# Shaping a minibinder around a tryptophan

Let's begin with a tryptophan. It sits on a helix of our target, an Abi-like protein from Corynebacterium, with aspartates to one side and an arginine-bearing loop to the other. Facing it is a 66-residue minibinder with three helices and an acidic N-terminal loop.

Here is the target: MTRSTPWAAAFDDVGWRLPQILTVEATARAVEHLESYMRHDEHKGPEYSGSWFHRLGGGGDREDIKNVITSDDLVSLNTLNERAGGQEAIALLTDLSDWDRPEVPLDGTVRDSTSHRLPINPDQVTSLLRQIGTDLRLEDLTEDEFARFQALWDDLFWSLRRKKFGPVAVYKLCARKRPHLIPIYDTNVKKQLGIGDPVGFTAHLHRVLRHGDGAFARHLADIRSQVDEAADLSLIRVFDIVVWREEEQRRKHT

And here is the starting binder: DDDDRDDDDRDDRINGVSRTDRAFFRRFVARQGGDPDQLTNDDFALFLTVDPSDIKRFLRQKFGLQ

Structure prediction before any mutation:
Amino acid sequence: MTRSTPWAAAFDDVGWRLPQILTVEATARAVEHLESYMRHDEHKGPEYSGSWFHRLGGGGDREDIKNVITSDDLVSLNTLNERAGGQEAIALLTDLSDWDRPEVPLDGTVRDSTSHRLPINPDQVTSLLRQIGTDLRLEDLTEDEFARFQALWDDLFWSLRRKKFGPVAVYKLCARKRPHLIPIYDTNVKKQLGIGDPVGFTAHLHRVLRHGDGAFARHLADIRSQVDEAADLSLIRVFDIVVWREEEQRRKHT
Amino acid sequence: DDDDRDDDDRDDRINGVSRTDRAFFRRFVARQGGDPDQLTNDDFALFLTVDPSDIKRFLRQKFGLQ
């Protein structure tokens, strides 16, 4: 019983500060953070709109819509204080694949300030989502499986990234579609981890989850198991919620 | 006490391109056979304005790839 938190070394290895809330001794507080986040008042609704992110509209990964971006996916971003603007919503939701695109000379120095709203290729997005699938979880991926996933995730990110639809928004949108694979981060999560804009957030979280024969993943599962209302959450949602709640509490008490 | 506004638009961005963006694009360039350390800030900004097929053509030209 002398080692208080076996996954602390894994956080150090990826350059993350271990949030106090994720230590073994903080388990009861982590459970309370998750429980209060998921709390629903039958007269006033949820305490935190983000508790409905994965449920809104029946979820983003159900069989009939798991490989297409839907309007419910974009609306669900609002529950995490994120949004697509009108032009970005048009680009993400409509089939503009036959839109006449000018041929662009690509010399690497050209930045067209007026062409920031390229439409998505819906067939490409559908193909990428299909190849990623819905059966795998980040905490379960071997190094080889993760490498294949990361390549698909890179292409998906690039297919959805727009000038006014930034990386946090893309992460959230894709976490809606693949809640067991693609994590969420924001300012609160970054502050708790002691990082700026991350260069490998998904890969770092994967390494942390796999370290020590999955000890951190089991810790997240233990927290989840103590909150009935969280049974349908991915482990990576448990992670971001608990960390986010800790930073929220810190700000209120400082 | 329902929401905290996330102020991600104040991250370390250069021409609207964050370090997260650059990490994704650098991995893509490496997989195409290019050298991500030769990418300029203008190259990264271009990635936000063109689709992936045009970027592959760009990378072939920039790095002399087939």

That tryptophan is target W158, and at the outset binder F25, F28, F47, P52 and I55 lie against it. Every substitution we'll see is in the binder. All structures and binding changes come from computational prediction, with nothing measured.

## F to L at position 24, F to I at position 25

The variant with L24 and I25 is predicted to be a far stronger binder than the start. The pose shifts, and position 24 trades target W153, D154 and Y171 for W158, P167, P198 and V199, keeping F157. Position 25 stays on target W158. Smaller aliphatic side chains may seat the first helix better, though we can't divide the credit. Both carry forward into the running best.

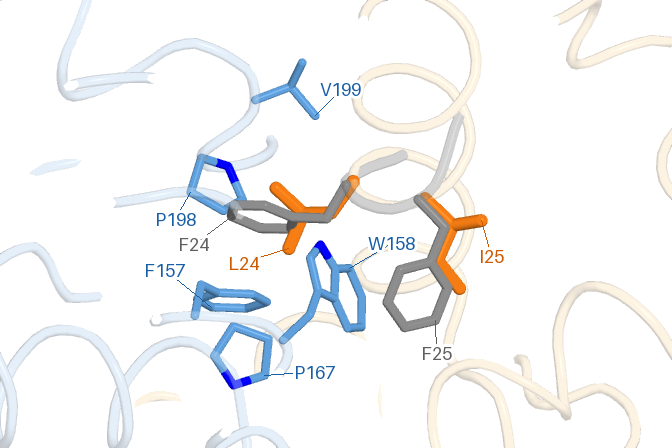
F to L at position 24 and F to I at position 25 near target F157, W158 and P198, with old side chains gray, new ones orange and target residues blue. The close-ups each come from a single predicted structure, whose polar contacts are dashed; the description keeps to bonds found in a majority of the models.

## D to L at position 2, D to M at position 4

With these substitutions, the modelled interaction is essentially undisturbed. Binder D4 rests on target W244 and D2 grazes it, while neither replacement finds a lasting partner. That packing looks dispensable, and the running best stands.

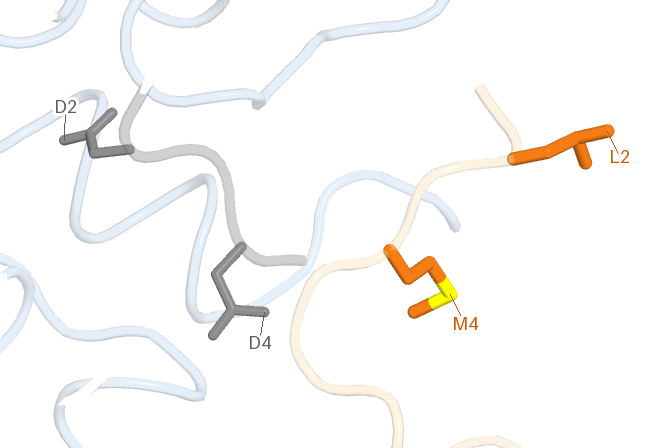
D to L at position 2 and D to M at position 4, with no target residue near enough to draw.

## D to S at position 4, F to D at position 58

This design shows sharply reduced predicted binding, and we leave it. Beforehand, binder D4 meets target W244 and binder F58 meets target L106; afterward, the binder can't be placed reliably. Since position 4 has already tolerated a change, a charge facing that leucine is the likelier cause.

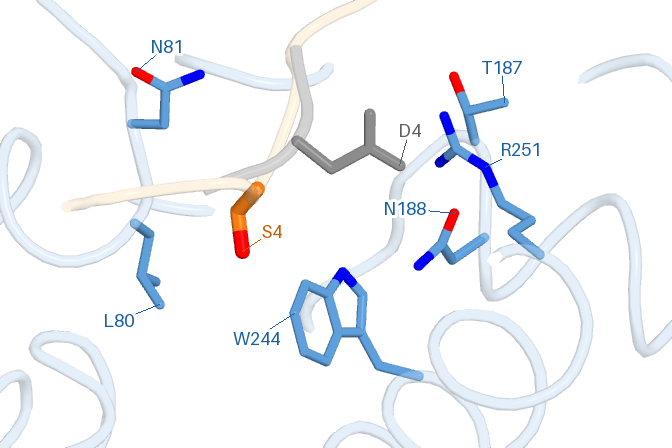
D to S at position 4, overlaid on the earlier pose near target N81, T187 and W244.

## D to R at position 1, Q to R at position 61

The computed interaction keeps roughly the strength of the running best. Binder R1, like the aspartate, only brushes the target around Y48 and S49. Binder R61 reaches target L106, where glutamine has no stable contact, but the pair brings no clear benefit and isn't kept.

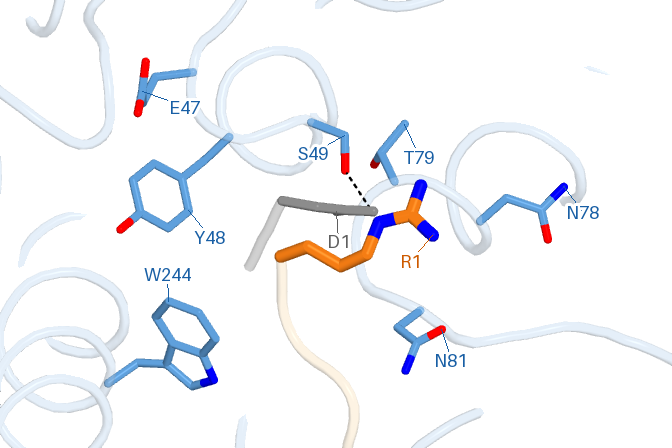
D to R at position 1, beside target Y48, S49 and W244.

## F to Y at position 47, K to Q at position 56

This variant is predicted to be a far weaker binder than the running best. There, binder F47 lies against target W158, and binder K56 forms a salt bridge with target D155. The variant has no trustworthy pose, so the added hydroxyl, the lost charge or both could be responsible. We keep neither.

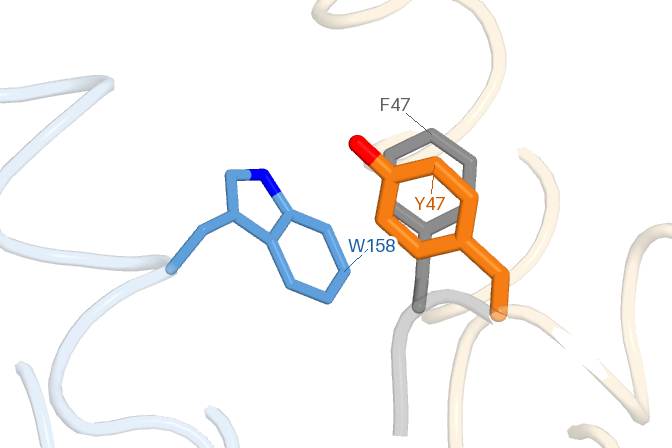
F to Y at position 47, beside target W158.

## P to I at position 52

Due to this single substitution, the modelled interaction is reinforced, and I52 joins the running best. At the start of the third helix, isoleucine touches the same target residues as proline: Q124, W158 and S159. Perhaps it fills that space better. Elsewhere, binder R57 gains a hydrogen bond to the backbone of target V104, while binder D4 leaves target W244.

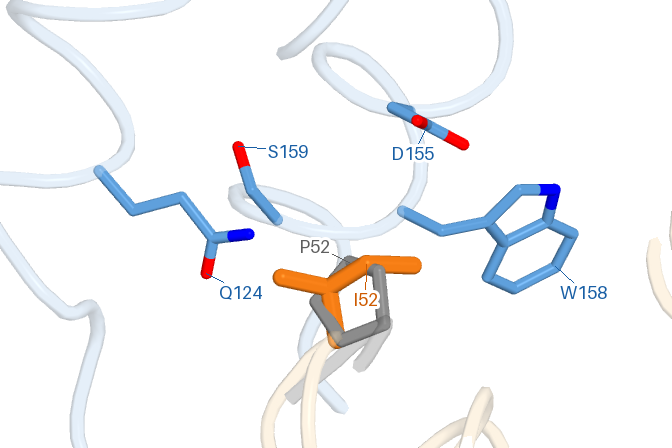
P to I at position 52, among target Q124, D155, W158 and S159.

## R to D at position 27, F to Y at position 28

The variant with D27 and Y28 shows improved predicted binding, and both carry forward. In the first helix, position 27 keeps target V199 but lets go of G200. Binder Y28 preserves the ring's packing on target D154 and W158 and adds a hydrogen bond to D155. That bond is a tempting explanation, but remember that the charge next door reverses too.

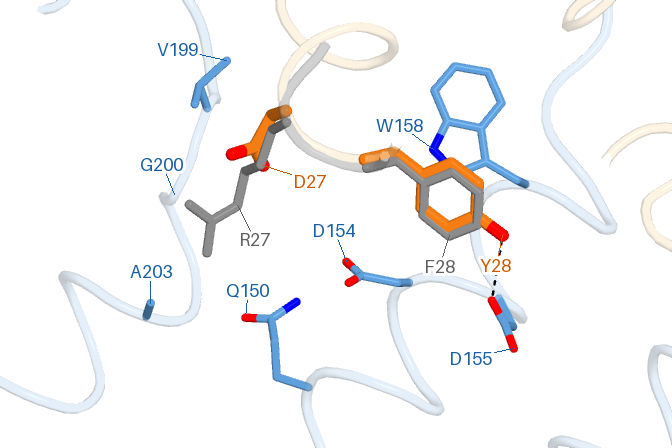
R to D at position 27 and F to Y at position 28, near target D154, D155, W158 and V199.

## D to V at position 54, F to A at position 58

The computed interaction loses strength against the running best, which stays. Binder D54 sits against target V104, which valine only skims; position 58 now merely grazes target L106 either way. The pose shifts, separating binder S53 from target Q124 and binder R57 from target E103 and V104. Together, the substitutions seem to unsettle the third helix.

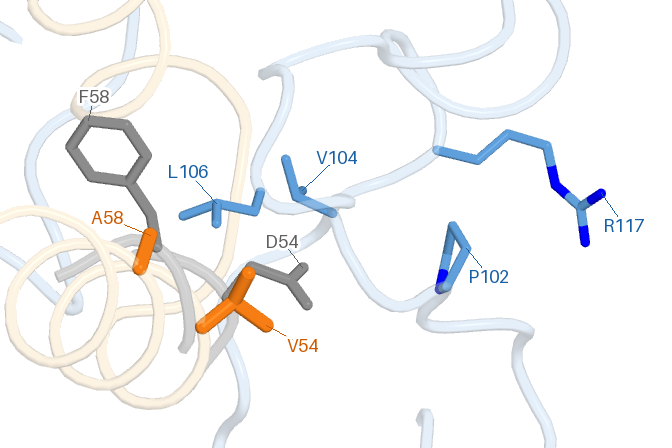
D to V at position 54 and F to A at position 58, near target P102, V104 and L106.

## D to V at position 1, F to Y at position 47

This variant is expected to be a far weaker binder than the running best, so we drop it. Binder V1 settles on target Y48. Binder Y47 still touches target W158, but binder I52 no longer does. Both designs carrying Y47 fare badly, suggesting that a hydroxyl is unwelcome here, although neither tests it alone.

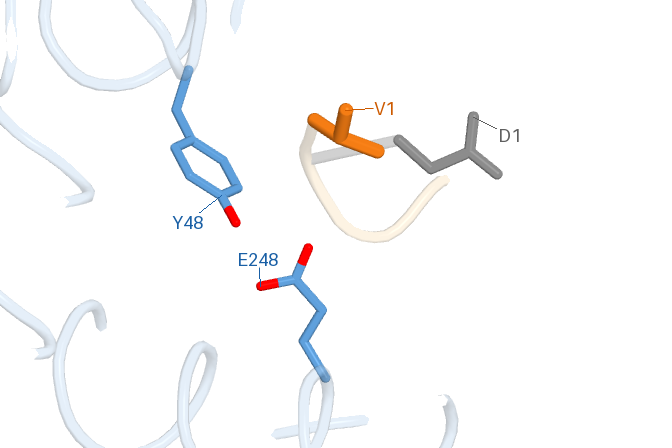
D to V at position 1, with target Y48 and E248.

## D to R at position 3, Y to F at position 28

With R3 and F28, the predicted interaction is about the same, and neither is adopted. Binder R3 makes a backbone hydrogen bond to target N81, which the aspartate hardly reaches. Binder F28 loses the bond to target D155 but still covers D154 and W158. Unless R3 compensates, that hydroxyl contributes little.

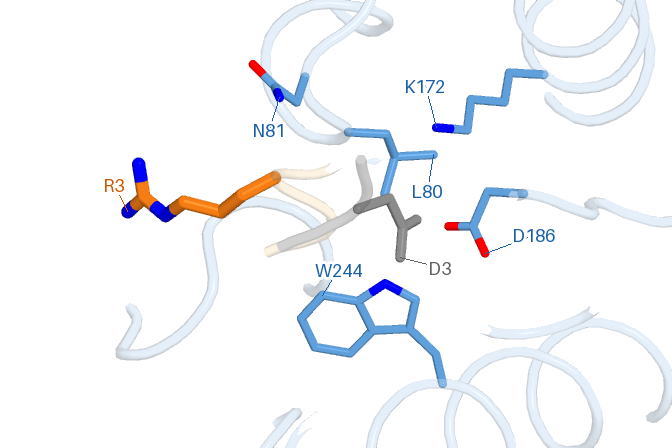
D to R at position 3, near target N81, D186 and W244.

## R to M at position 31, D to R at position 51

This design shows greatly reduced computed binding and is set aside. The salt bridges from binder R31 to target D154 and from binder D51 to target R101 both vanish. Methionine finds no steady partner, and the new arginine lies on target P119, possibly repelled by target R101. The pose shifts, and binder S53 loses target Q124. A new bridge from binder D3 to target R251 apparently can't make up for all this.

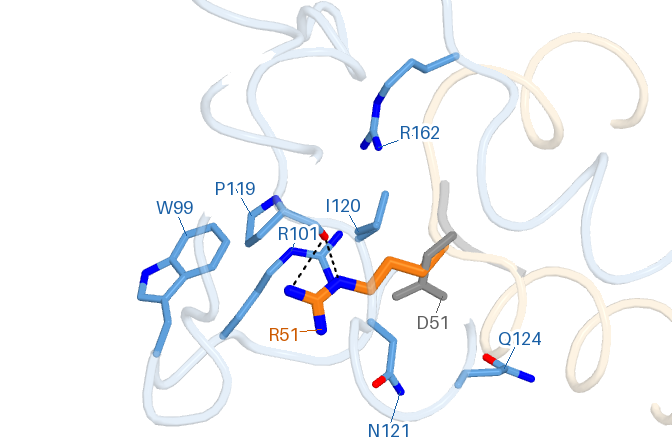
D to R at position 51, near target R101, P119 and Q124.

## D to P at position 2, Y to V at position 28

The modelled interaction loses strength against the running best, so we move on without it. Proline loosens position 2 from target W244. Binder V28 still touches target D154 and W158 but can't bond to D155, and binder S53 loses target Q124. Since phenylalanine seems acceptable at 28, the missing ring is a better suspect than the missing hydroxyl, though proline may contribute.

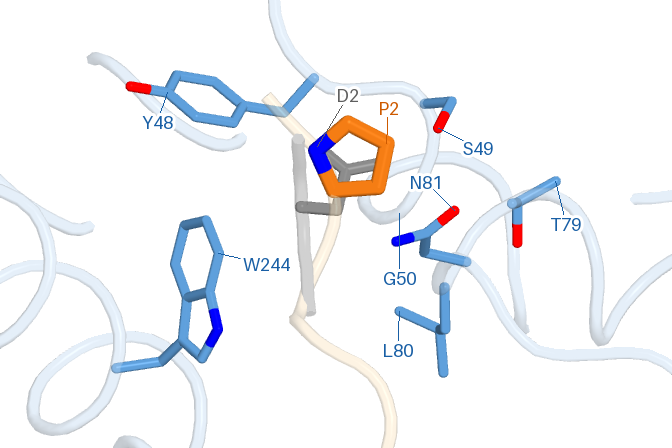
D to P at position 2, near target Y48, N81 and W244.

## D to A at position 3

The A3 variant is about level with the running best in predicted binding, and isn't kept. Either side chain only skirts the target near W244, so the charge here seems to matter little.

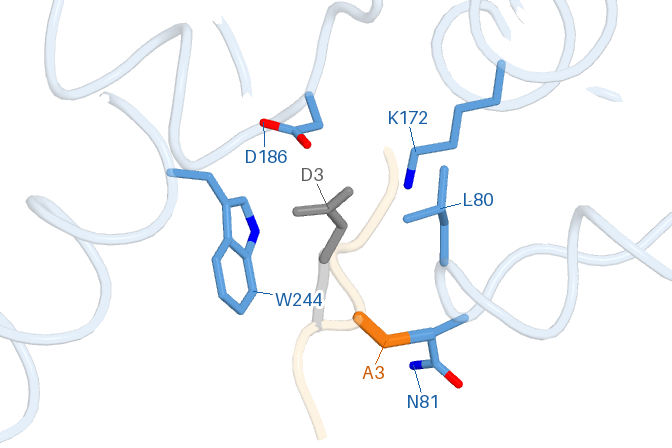
D to A at position 3, near target L80, N81 and W244.

## A to V at position 23, F to D at position 47

Due to this pair, the predicted interaction is severely undermined, and the running best stands. Binder A23 lightly touches target D197 and V199, while binder F47 lies on target W158. The variant gives no dependable pose. Putting a carboxylate against the tryptophan is the plausible problem, though we can't rule out valine's extra bulk.

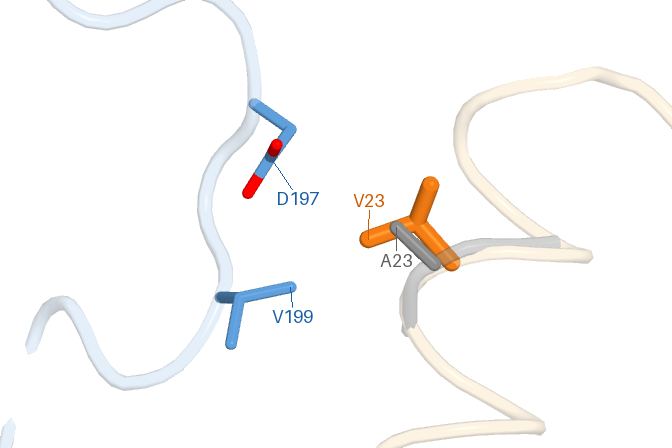
A to V at position 23, beside target D197 and V199.

## V to G at position 50, K to R at position 56

This design shows essentially unchanged computed binding and isn't retained. In the binder's loop, G50 gives up packing on target V104 for a backbone hydrogen bond to target R162. Binder R56 preserves the salt bridge to target D155, as another cation might. Binder I52 leaves target W158 but gains a backbone bond to Q124, so gains and losses may cancel.

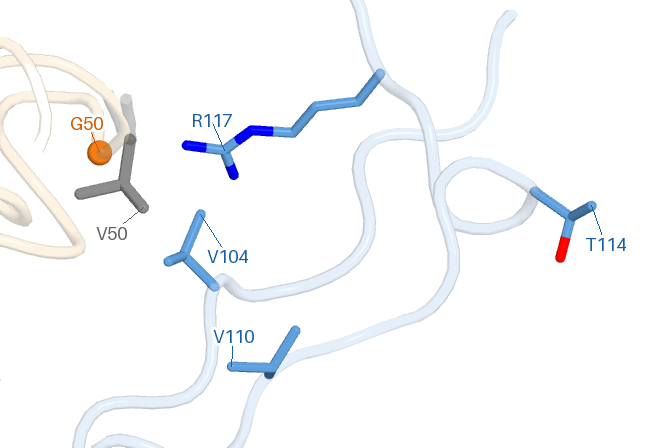
V to G at position 50, near target V104, V110 and R117.

## V to W at position 50

The W50 variant's modelled interaction keeps about the strength of the running best, so valine stays. Tryptophan exchanges target V104 for L106, and its backbone bonds to target R162. Binder L48 and I55 gain target W158, while binder D54 loses target V104. Bulk here seems to rearrange contacts without a net gain.

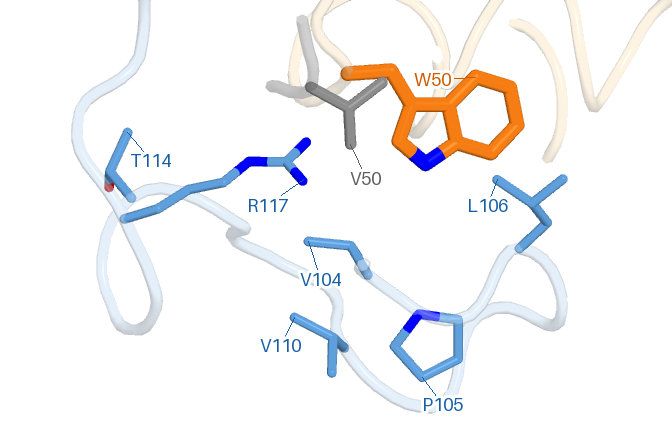
V to W at position 50, near target V104, L106 and V110.

## What this target wants from a binder

The best design overall carries L24, I25, D27, Y28 and I52. It has a confidently modelled interface and is predicted to bind far better than the start.

Here is its sequence: DDDDRDDDDRDDRINGVSRTDRALIRDYVARQGGDPDQLTNDDFALFLTVDISDIKRFLRQKFGLQ

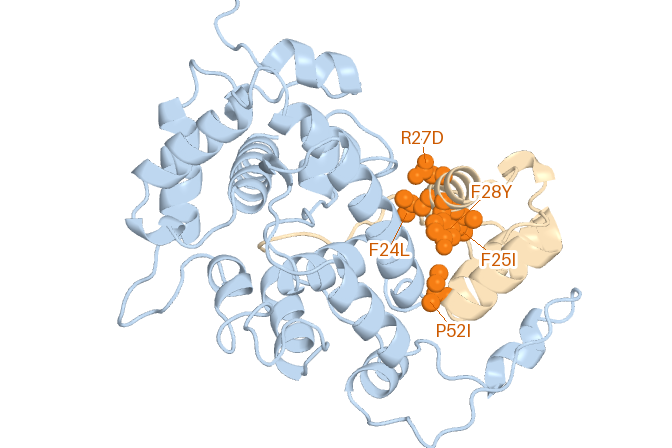
The whole final complex, with the target pale blue, the binder pale orange and side chains that differ from the start as orange spheres.

So we return to target W158. The predictions favor surrounding it with hydrophobic binder side chains: aliphatic ones at 24 and 25, an aromatic ring at 28, phenylalanine at 47 and isoleucine at 52. Only the gain at 52 comes from an isolated substitution.

Around that core, they favor complementary charges: positive at binder 31 and 56, facing target D154 and D155, and negative at binder 51, facing target R101. They also favor keeping the third helix seated, with binder S53 on target Q124 and binder D54 and R57 on the target loop around V104.

Binder position 50 and the first few residues look tolerant, but offer no clear gain. Judging from paired substitutions, the predictions argue against added polarity at 47, a small side chain at 28, an acid at 58, and giving up the salt bridges.